# An antibody Fv against GDP-mannose 4,6-dehydratase

Our target is GDP-mannose 4,6-dehydratase from a Chloroflexota bacterium, in a sequence that may cover just one domain. The site spans several strands, with neighbouring loops and helices.

Here is the target: MTEKFLVTGGAGFTGSHLCEKLVHNGHHVVAIDDLSTGRLENIQHLRPLPNFQFVRETITNLQVLDHLTSEADIVVHR

And here is the starting Fv: VH: DVQLQESGPSLVKPSQTLSLTCSVTGDSITNFIWSWIRKFPGNRLEYMGYVSWLGLTDYNPSLKSRISITRDTSKNQYYLDLNSVTTEDTATYYCANDDKGYWGQGTLVTVSA VL: DIVLTQSPATLSVTPGNSVSLSCRASQSINDYLHWYQQKSHESPRLLIKYASTLESGIPSRFRGRGRGTRFRLSINSVETEDFGMYFCQQADDQLRTFGGGTKLEIK

Predicted starting complex, target first:
Amino acid sequence: MTEKFLVTGGAGFTGSHLCEKLVHNGHHVVAIDDLSTGRLENIQHLRPLPNFQFVRETITNLQVLDHLTSEADIVVHR
Amino acid sequence: DVQLQESGPSLVKPSQTLSLTCSVTGDSITNFIWSWIRKFPGNRLEYMGYVSWLGLTDYNPSLKSRISITRDTSKNQYYLDLNSVTTEDTATYYCANDDKGYWGQGTLVTVSA
Amino acid sequence: DIVLTQSPATLSVTPGNSVSLSCRASQSINDYLHWYQQKSHESPRLLIKYASTLESGIPSRFRGRGRGTRFRLSINSVETEDFGMYFCQQADDQLRTFGGGTKLEIK
Repeated sequence: MTEKFLVTGGAGFTGSHLCEKLVHNGHHVVAIDDLSTGRLENIQHLRPLPNFQFVRETITNLQVLDHLTSEADIVVHR
Repeated sequence: DVQLQESGPSLVKPSQTLSLTCSVTGDSITNFIWSWIRKFPGNRLEYMGYVSWLGLTDYNPSLKSRISITRDTSKNQYYLDLNSVTTEDTATYYCANDDKGYWGQGTLVTVSA
Repeated sequence: DIVLTQSPATLSVTPGNSVSLSCRASQSINDYLHWYQQKSHESPRLLIKYASTLESGIPSRFRGRGRGTRFRLSINSVETEDFGMYFCQQADDQLRTFGGGTKLEIK
């Protein structure tokens, strides 16, 4: 079963491990993180994959967040 | 089997908008990343931009003021609009899921008065 | 901006001989580099992903290697069907880029 995930804080320690597991289980994952505490190196190995995408943006940007949330199947906040 | 097919005009006049359609079968455009790529005379390839499964887009900086990529998920189609074309936009245009190795056959678009 | 520089621009070879094509990245991209072949009047054909992983259906005479900034595509015992353009593509950034290409032509 393939789901479309939005993971906030996806470049953080726990968020990036969740992203990795979801991607490797065949799900489509968008990680959103402003990199204030998250680090790009935590997800760099996922960025080349066809079912992973990273958005560098703050979750306070409601226009971007509303769009992504409306399209995702599951939103996970980290 | 995933298939992509470009359609649109083969001749566009300078200053007009080049508009192309990619029709996709065998997979949903709400999966993965779908791109437009062009090949110039002289065999140089240029990645123009993409639309992904949540409708996110990004564009080659050299084109960003003139390019738009959109989609219609109910038709399983995605689109290229390139505004204000010049003869330098003459190229073969491909739609692709290049990460998966899926390419359309390409359509030659000539920009000429 | 990740710039890929391919060399040589043109490589002439007699069928049966082996060749090696270079792709250099302006910054480290680990192994996130793909190789494409494009023959005249055809769409690009994905040969190798992640620097060294041969795609299904691609002959074993093709081999990729490299990591960081320096990458090579080798063709052992070139066949007449191998002539055409070869492009590297970086996949480190979500917005992909291509190298300028190497034309492989008959000597």

Binder residues carry H: for the heavy chain or L: for the light, numbered sequentially along each chain; unprefixed residues are the target's. Every structure and effect on binding here is computed by a prediction model, and none is measured. We compare each variant with the template, the best design so far.

## CDR-H2 and the light-chain loops

We begin with H:leucine 56 to methionine. The leucine rests against Val30 and Leu68. The predicted effect on binding, judged against the template, is a reduction. Methionine keeps Leu68 but trades Val30 for Val55, and H:Leu54 loses Lys4. New hydrogen bonds elsewhere do not compensate; perhaps a branched side chain fits this greasy patch better.

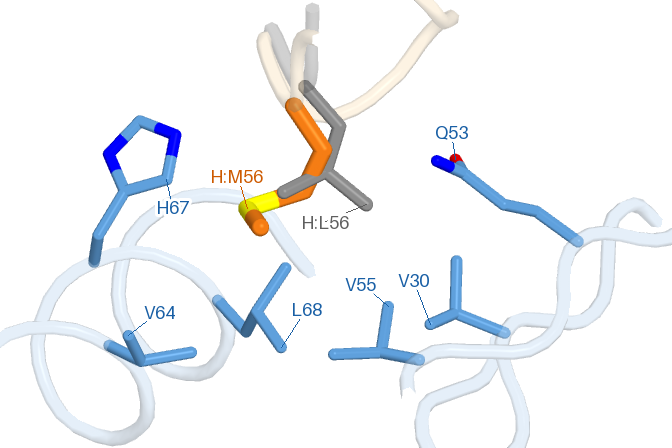
H:leucine 56 to methionine near Val30, Val55 and Leu68, with the old side chain gray, the new one orange and target residues blue. Each close-up shows one of several predicted models, with close polar atoms joined by dashes; a bond that most other predictions lack is treated as absent in the text.

Next come H:aspartate 99 to serine and L:aspartate 92 to arginine. The first aspartate grazes Pro50, and the second hydrogen-bonds to Gln44. Predicted affinity is maintained. Serine stays marginal, while arginine lies against Gln44 with a backbone hydrogen bond. Neither negative charge seems essential.

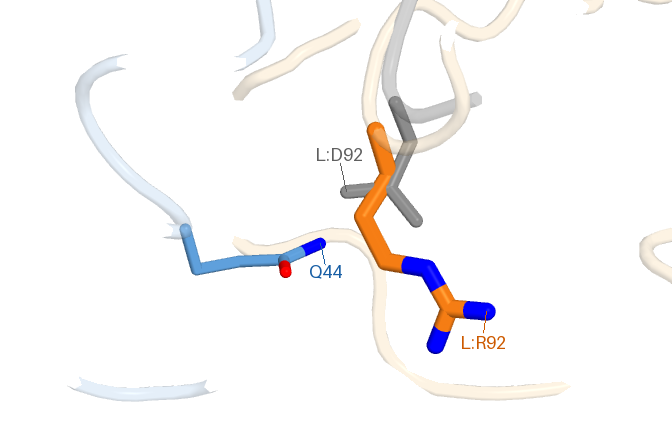
L:aspartate 92 to arginine beside Gln44.

Now take H:leucine 56 to glutamate, at the Val30 and Leu68 patch, with L:tyrosine 50 to histidine, where the tyrosine skims Pro48, Leu49 and Pro50. The modelled association is strongly disfavored relative to the template. No reliable pose emerges. Burying a charge among hydrophobic residues is a plausible cause, though the swaps are not separated.

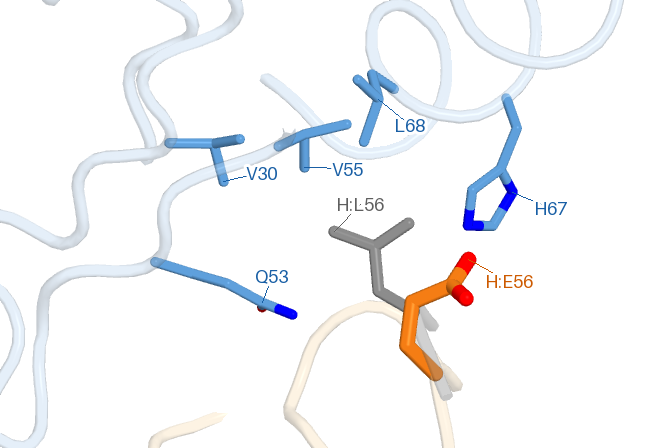
H:leucine 56 to glutamate near Val30, Val55 and Leu68.

We pair H:glycine 55 to asparagine with L:arginine 96 to lysine. The original residues only brush His67 and Pro48, respectively. In the model, this binder performs like the template. Asparagine meets His67 and Glu71, with a backbone hydrogen bond to His67, while lysine finds no lasting partner. Extra contacts need not bring a gain.

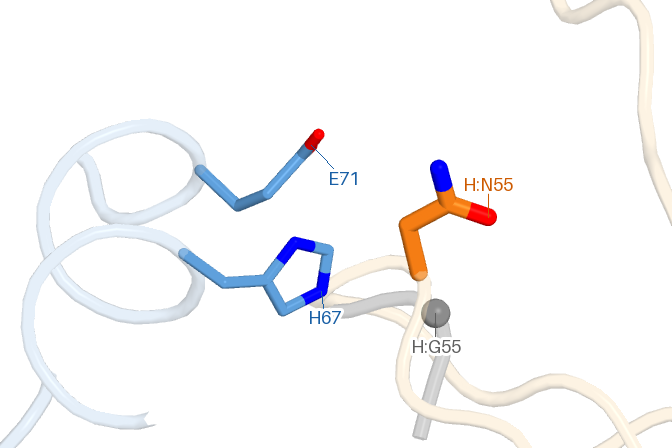
H:glycine 55 to asparagine beside His67 and Glu71.

## CDR-H1 and the surface around Lys4 and His28

Consider H:asparagine 31 to arginine. The asparagine hydrogen-bonds to Lys4 and leans on His28. According to the prediction, the swap makes the binder no better or worse at holding the target. Arginine keeps His28, but Lys4 loses its hydrogen bonds to this position and to H:Thr30. Added packing elsewhere may offset that.

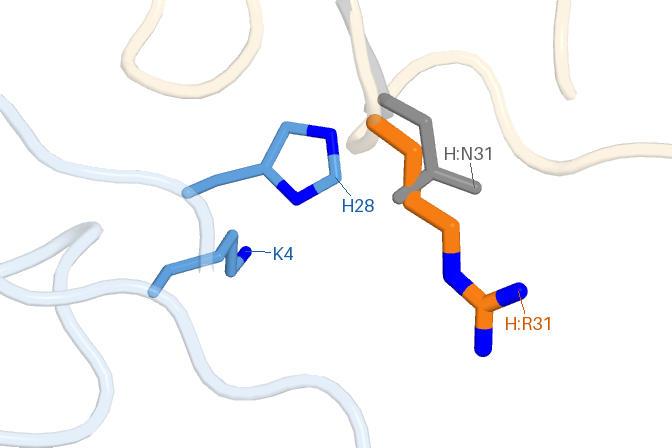
H:asparagine 31 to arginine beside Lys4 and His28.

At the same spot we try H:asparagine 31 to aspartate, together with L:arginine 96 to glutamine, at the edge of Pro48. The computed effect on binding is a large reduction. The model cannot place this variant with confidence. You might expect aspartate to suit Lys4, and the contacts do not explain the result.

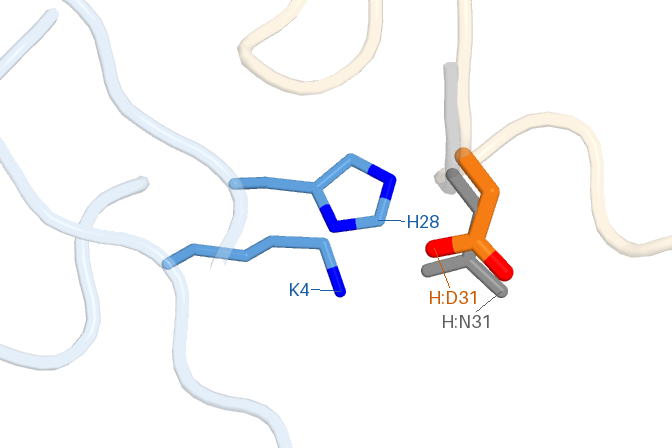
H:asparagine 31 to aspartate near Lys4 and His28.

Then we have H:threonine 30 to tryptophan and H:lysine 100 to valine. The threonine makes a backbone hydrogen bond to Lys4; the lysine has no stable target contact. Predicted affinity worsens sharply, and the pose becomes uncertain. Tryptophan may be too bulky here, or H:Lys100 may support its own loop.

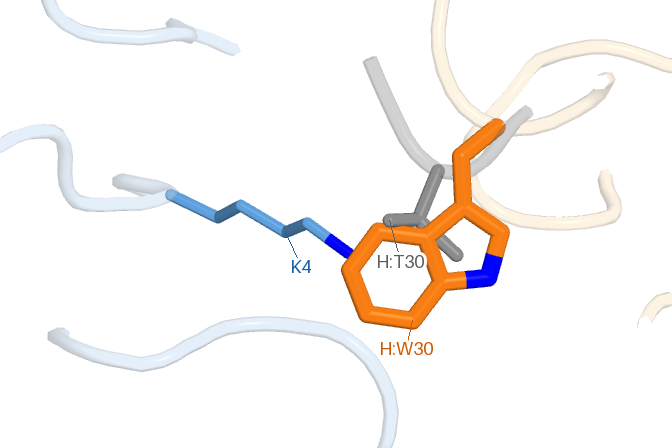
H:threonine 30 to tryptophan near Lys4.

Now we combine H:asparagine 31 to histidine with H:tryptophan 53 to phenylalanine. The asparagine contacts Lys4 and His28, while the tryptophan spreads across Lys4, His28, Val29, Val30, Asn51, Phe52 and Gln53. The predicted association is favored over the template, so both swaps go forward.

Histidine sits against His28, phenylalanine keeps the tryptophan's partners except Lys4, and H:Leu54 reaches Ala72, although the hydrogen bonds from CDR-H1 to Lys4 go. A smaller ring may let CDR-H2 settle better, but neither swap can claim the credit alone.

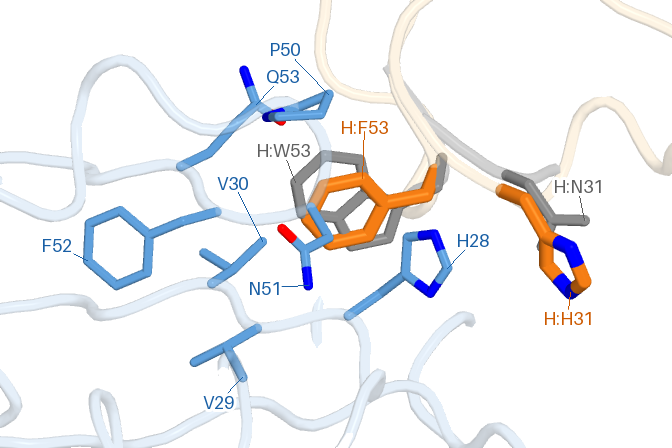
H:tryptophan 53 to phenylalanine and H:asparagine 31 to histidine, with His28, Val29, Val30, Phe52 and Gln53.

## CDR-H2 against the strands and helix

What about H:phenylalanine 53 to asparagine? The ring covers His28 to Val30 and Asn51 to Gln53. In the model, this binder badly underperforms the template, with no dependable pose. This swap comes alone, and it suggests that a small polar group cannot replace a broad nonpolar face.

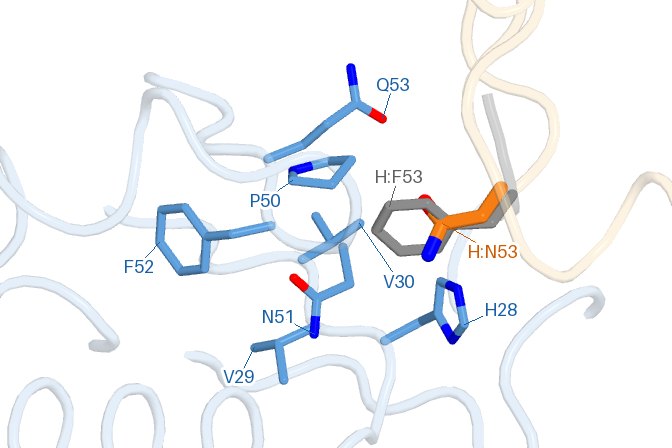
H:phenylalanine 53 to asparagine, laid onto the template's pose near His28, Val30 and Phe52.

Next are H:tyrosine 50 to arginine and H:leucine 54 to serine. The tyrosine hydrogen-bonds to Gln53. The leucine nestles among Lys4, Val30, Leu68, Glu71 and Ala72, its backbone bonded to His67. The prediction makes this binder much worse at holding the target.

Arginine has no lasting contact. Serine keeps the His67 bond and adds one to Gln53, but gives up the leucine's packing. The lost nonpolar burial and the lost tyrosine bond could both contribute.

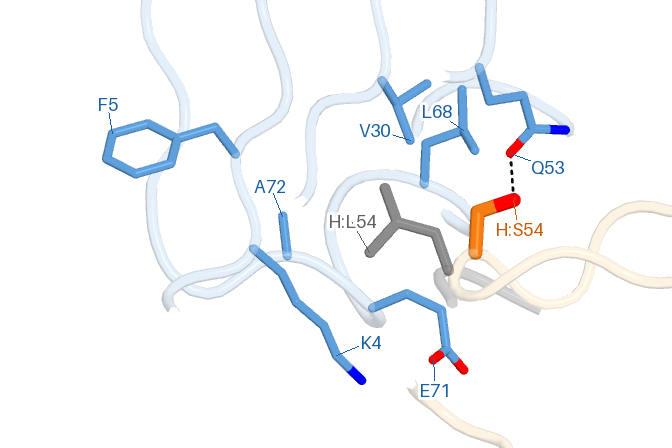
H:leucine 54 to serine among Lys4, Val30, Gln53 and Leu68.

We turn to H:threonine 30 to serine and H:isoleucine 33 to serine. In this template they lie against Lys4 and Gln53, respectively. The predicted effect on binding is a steep reduction, and no convincing pose is found. Both side chains shrink, which may remove packing or loosen the loop.

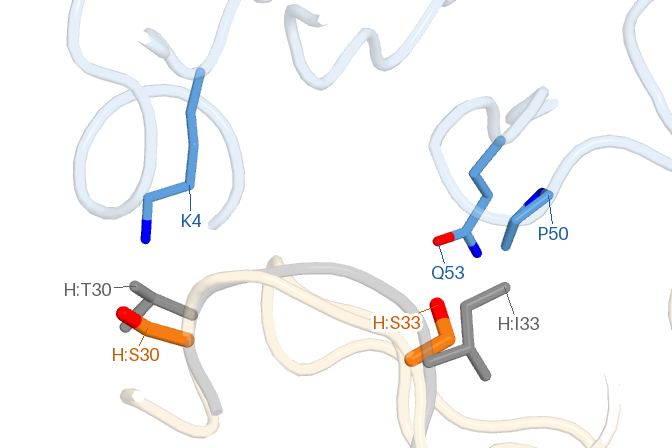
H:threonine 30 to serine and H:isoleucine 33 to serine, near Lys4, Pro50 and Gln53.

Now H:leucine 54 to phenylalanine, in the pocket formed by Lys4, Val30, Leu68, Glu71 and Ala72. Predicted affinity improves, and this becomes the template. The ring retains those partners and the His67 backbone bond, and reaches Leu6. H:Phe53 also gains a backbone hydrogen bond to Lys4. The gain belongs to this swap, probably because the larger side chain fills the pocket more fully.

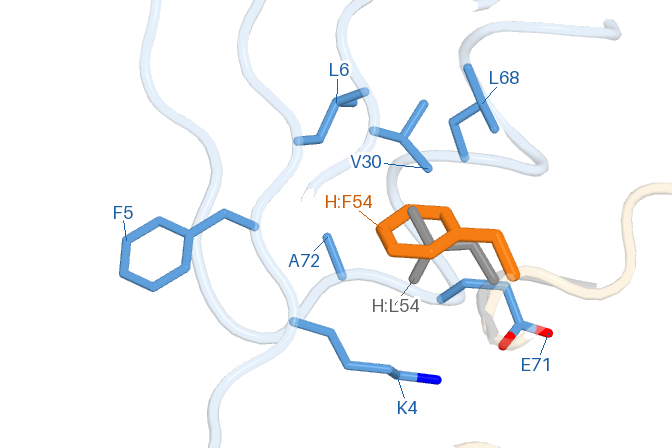
H:leucine 54 to phenylalanine among Lys4, Leu6, Val30, Leu68 and Ala72.

We follow with H:phenylalanine 32 to arginine and H:phenylalanine 54 to leucine. The first ring touches His28 and Pro50, with a backbone hydrogen bond to His28; the second occupies the pocket we just saw. The computed association is heavily disfavored relative to the template.

Arginine loses steady contact, and leucine falls short of Leu6 and Ala72. We already know the model prefers phenylalanine in that pocket, and losing the His28 bond probably adds to the cost.

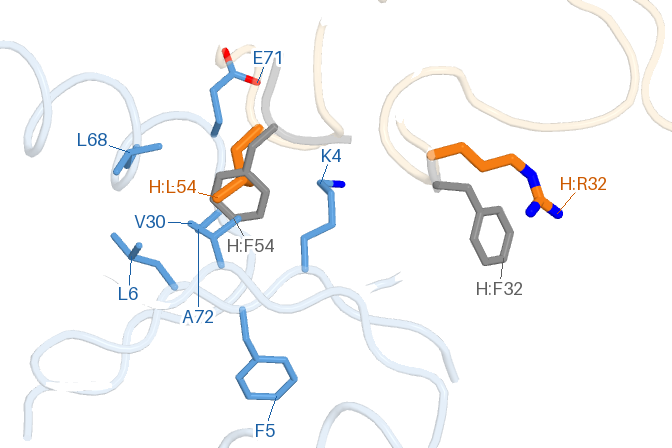
H:phenylalanine 54 to leucine and H:phenylalanine 32 to arginine, with Lys4, Leu6, Val30 and Leu68.

## The Pro48 loop, Lys4 and Gln53

On the light chain we try L:tyrosine 50 to arginine and L:aspartate 92 to methionine. The tyrosine just reaches Leu49 and Pro50, and the aspartate grazes Pro48. This binder is predicted to perform like the template. Arginine makes no steady contact, and methionine only skims Gln44 and Pro48. These positions appear to carry little of the interface.

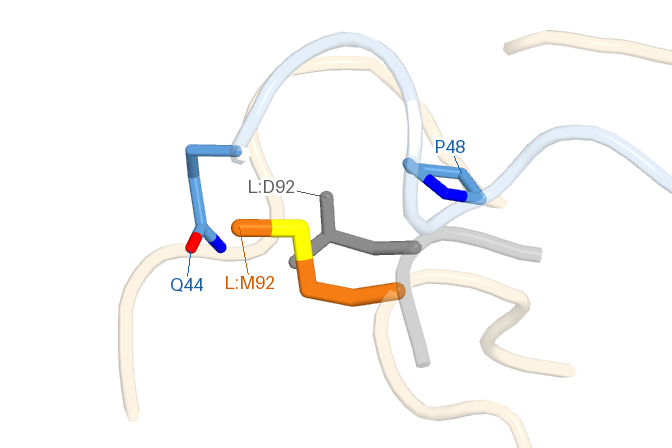
L:aspartate 92 to methionine near Gln44 and Pro48.

Back in CDR-H1, we combine H:threonine 30 to serine with H:phenylalanine 32 to histidine. The threonine now only brushes Lys4; the phenylalanine has its His28 backbone bond and rests on His28 and Pro50. According to the prediction, the binder becomes better at holding the target, and both swaps join the template.

Serine makes a backbone hydrogen bond to Lys4, histidine keeps the one to His28 while shedding the packing, and L:Gln94 gains a bond to the Leu49 backbone. The pair may seat the loop better. Notice that this same serine accompanied a large predicted loss earlier, which casts suspicion on its partner there, H:isoleucine 33 to serine.

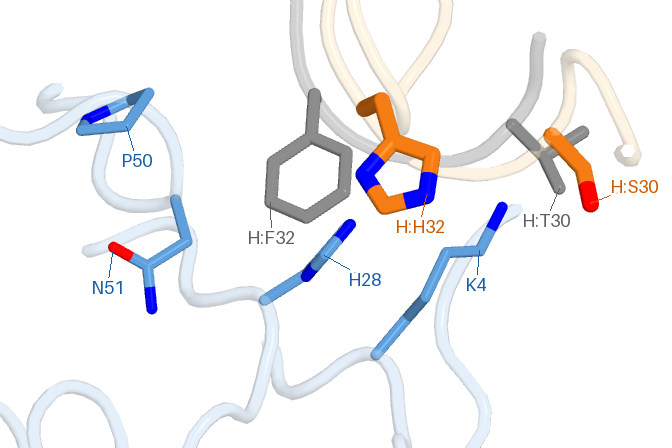
H:phenylalanine 32 to histidine and H:threonine 30 to serine, with Lys4, His28 and Pro50.

Next come H:phenylalanine 53 to isoleucine and H:leucine 56 to tryptophan. The phenylalanine lies over His28, Val29 and Asn51 to Gln53, its backbone bonded to Lys4, and the leucine touches Gln53 and Leu68. The predicted effect on binding is a large reduction, with no trustworthy pose. Both replacements are hydrophobic, so shape may matter: isoleucine lacks a flat face, and tryptophan may crowd its neighbours.

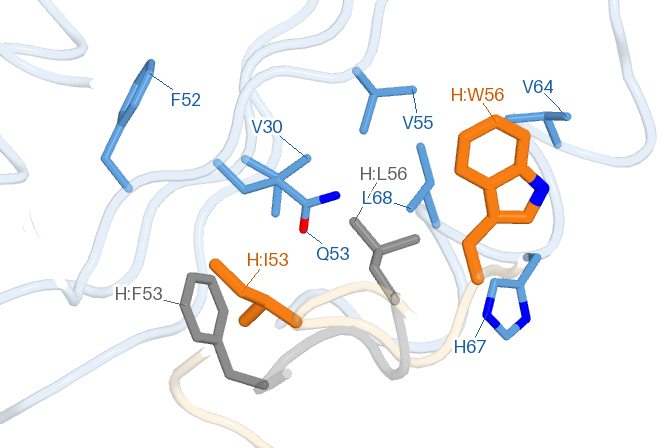
H:phenylalanine 53 to isoleucine and H:leucine 56 to tryptophan, near Val30, Phe52, Gln53 and Leu68.

Now take H:serine 30 to isoleucine and L:tyrosine 50 to glutamate. The serine has its backbone bond to Lys4, and the tyrosine lightly touches Pro50. Predicted affinity worsens greatly. Isoleucine keeps the Lys4 bond, glutamate finds no stable partner, and L:Gln94 loses its hydrogen bonds to Leu49, Phe52 and Gln53. The light chain may have shifted, but we cannot say which swap is responsible.

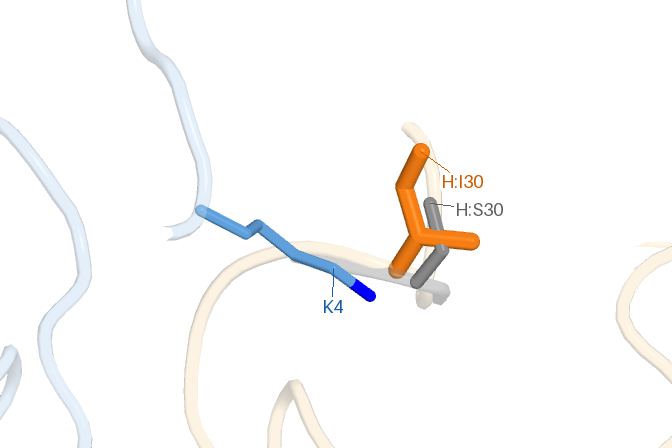
H:serine 30 to isoleucine beside Lys4.

We also pair H:tyrosine 50 to glutamine with L:alanine 91 to leucine. The tyrosine hydrogen-bonds to Gln53, and the alanine grazes Pro48. The modelled association is strongly disfavored relative to the template.

Glutamine makes no lasting contact, and leucine remains marginal. H:Phe53 loses Gln53, and L:Gln94 loses its bonds to Leu49 and Phe52. Both variants that replace H:Tyr50 fare poorly, suggesting that its rigid reach to Gln53 matters, though each carries a second swap.

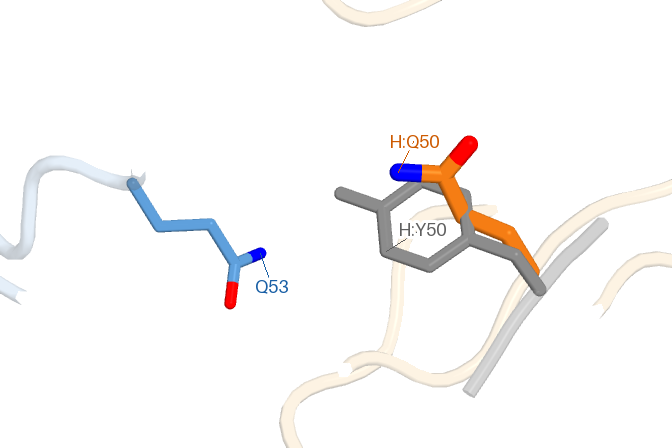
H:tyrosine 50 to glutamine beside Gln53.

## The interface as a whole

The best design carries H:Ser30, H:His31, H:His32, H:Phe53 and H:Phe54, with the light chain unchanged. It is predicted to bind far better than the start, with a confidently modelled interface.

Here is its sequence: VH: DVQLQESGPSLVKPSQTLSLTCSVTGDSISHHIWSWIRKFPGNRLEYMGYVSFFGLTDYNPSLKSRISITRDTSKNQYYLDLNSVTTEDTATYYCANDDKGYWGQGTLVTVSA VL: DIVLTQSPATLSVTPGNSVSLSCRASQSINDYLHWYQQKSHESPRLLIKYASTLESGIPSRFRGRGRGTRFRLSINSVETEDFGMYFCQQADDQLRTFGGGTKLEIK

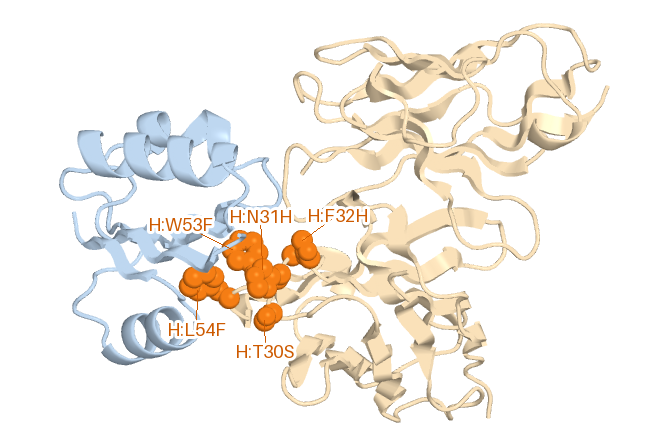
The final complex, with the target pale blue, the binder pale orange and side chains that differ from the start as orange spheres.

So what does this target want? The predictions favor a nonpolar core in CDR-H2: a flat ring at H:53 over His28, Val29 and Phe52, phenylalanine at H:54 reaching toward Leu6 and Ala72, and leucine at H:56 against Leu68.

Around that core, they favor a small serine at H:30 and histidine at H:32, holding Lys4 and His28 through backbone hydrogen bonds, with H:His31 and H:Ile33 supplying packing. The favored design also keeps H:Tyr50, H:Ser52 and L:Gln94 bonded to Gln53, and a salt bridge from H:Arg71 to Glu71, though of these only the tyrosine was varied. Positions H:99 and L:92 look tolerant.

The predictions argue against small polar residues at H:53 or H:54. More tentatively, because these swaps came in pairs, they discourage charge or extra bulk at H:56, large side chains at H:30, arginine at H:32, and giving up H:Ile33 or H:Tyr50.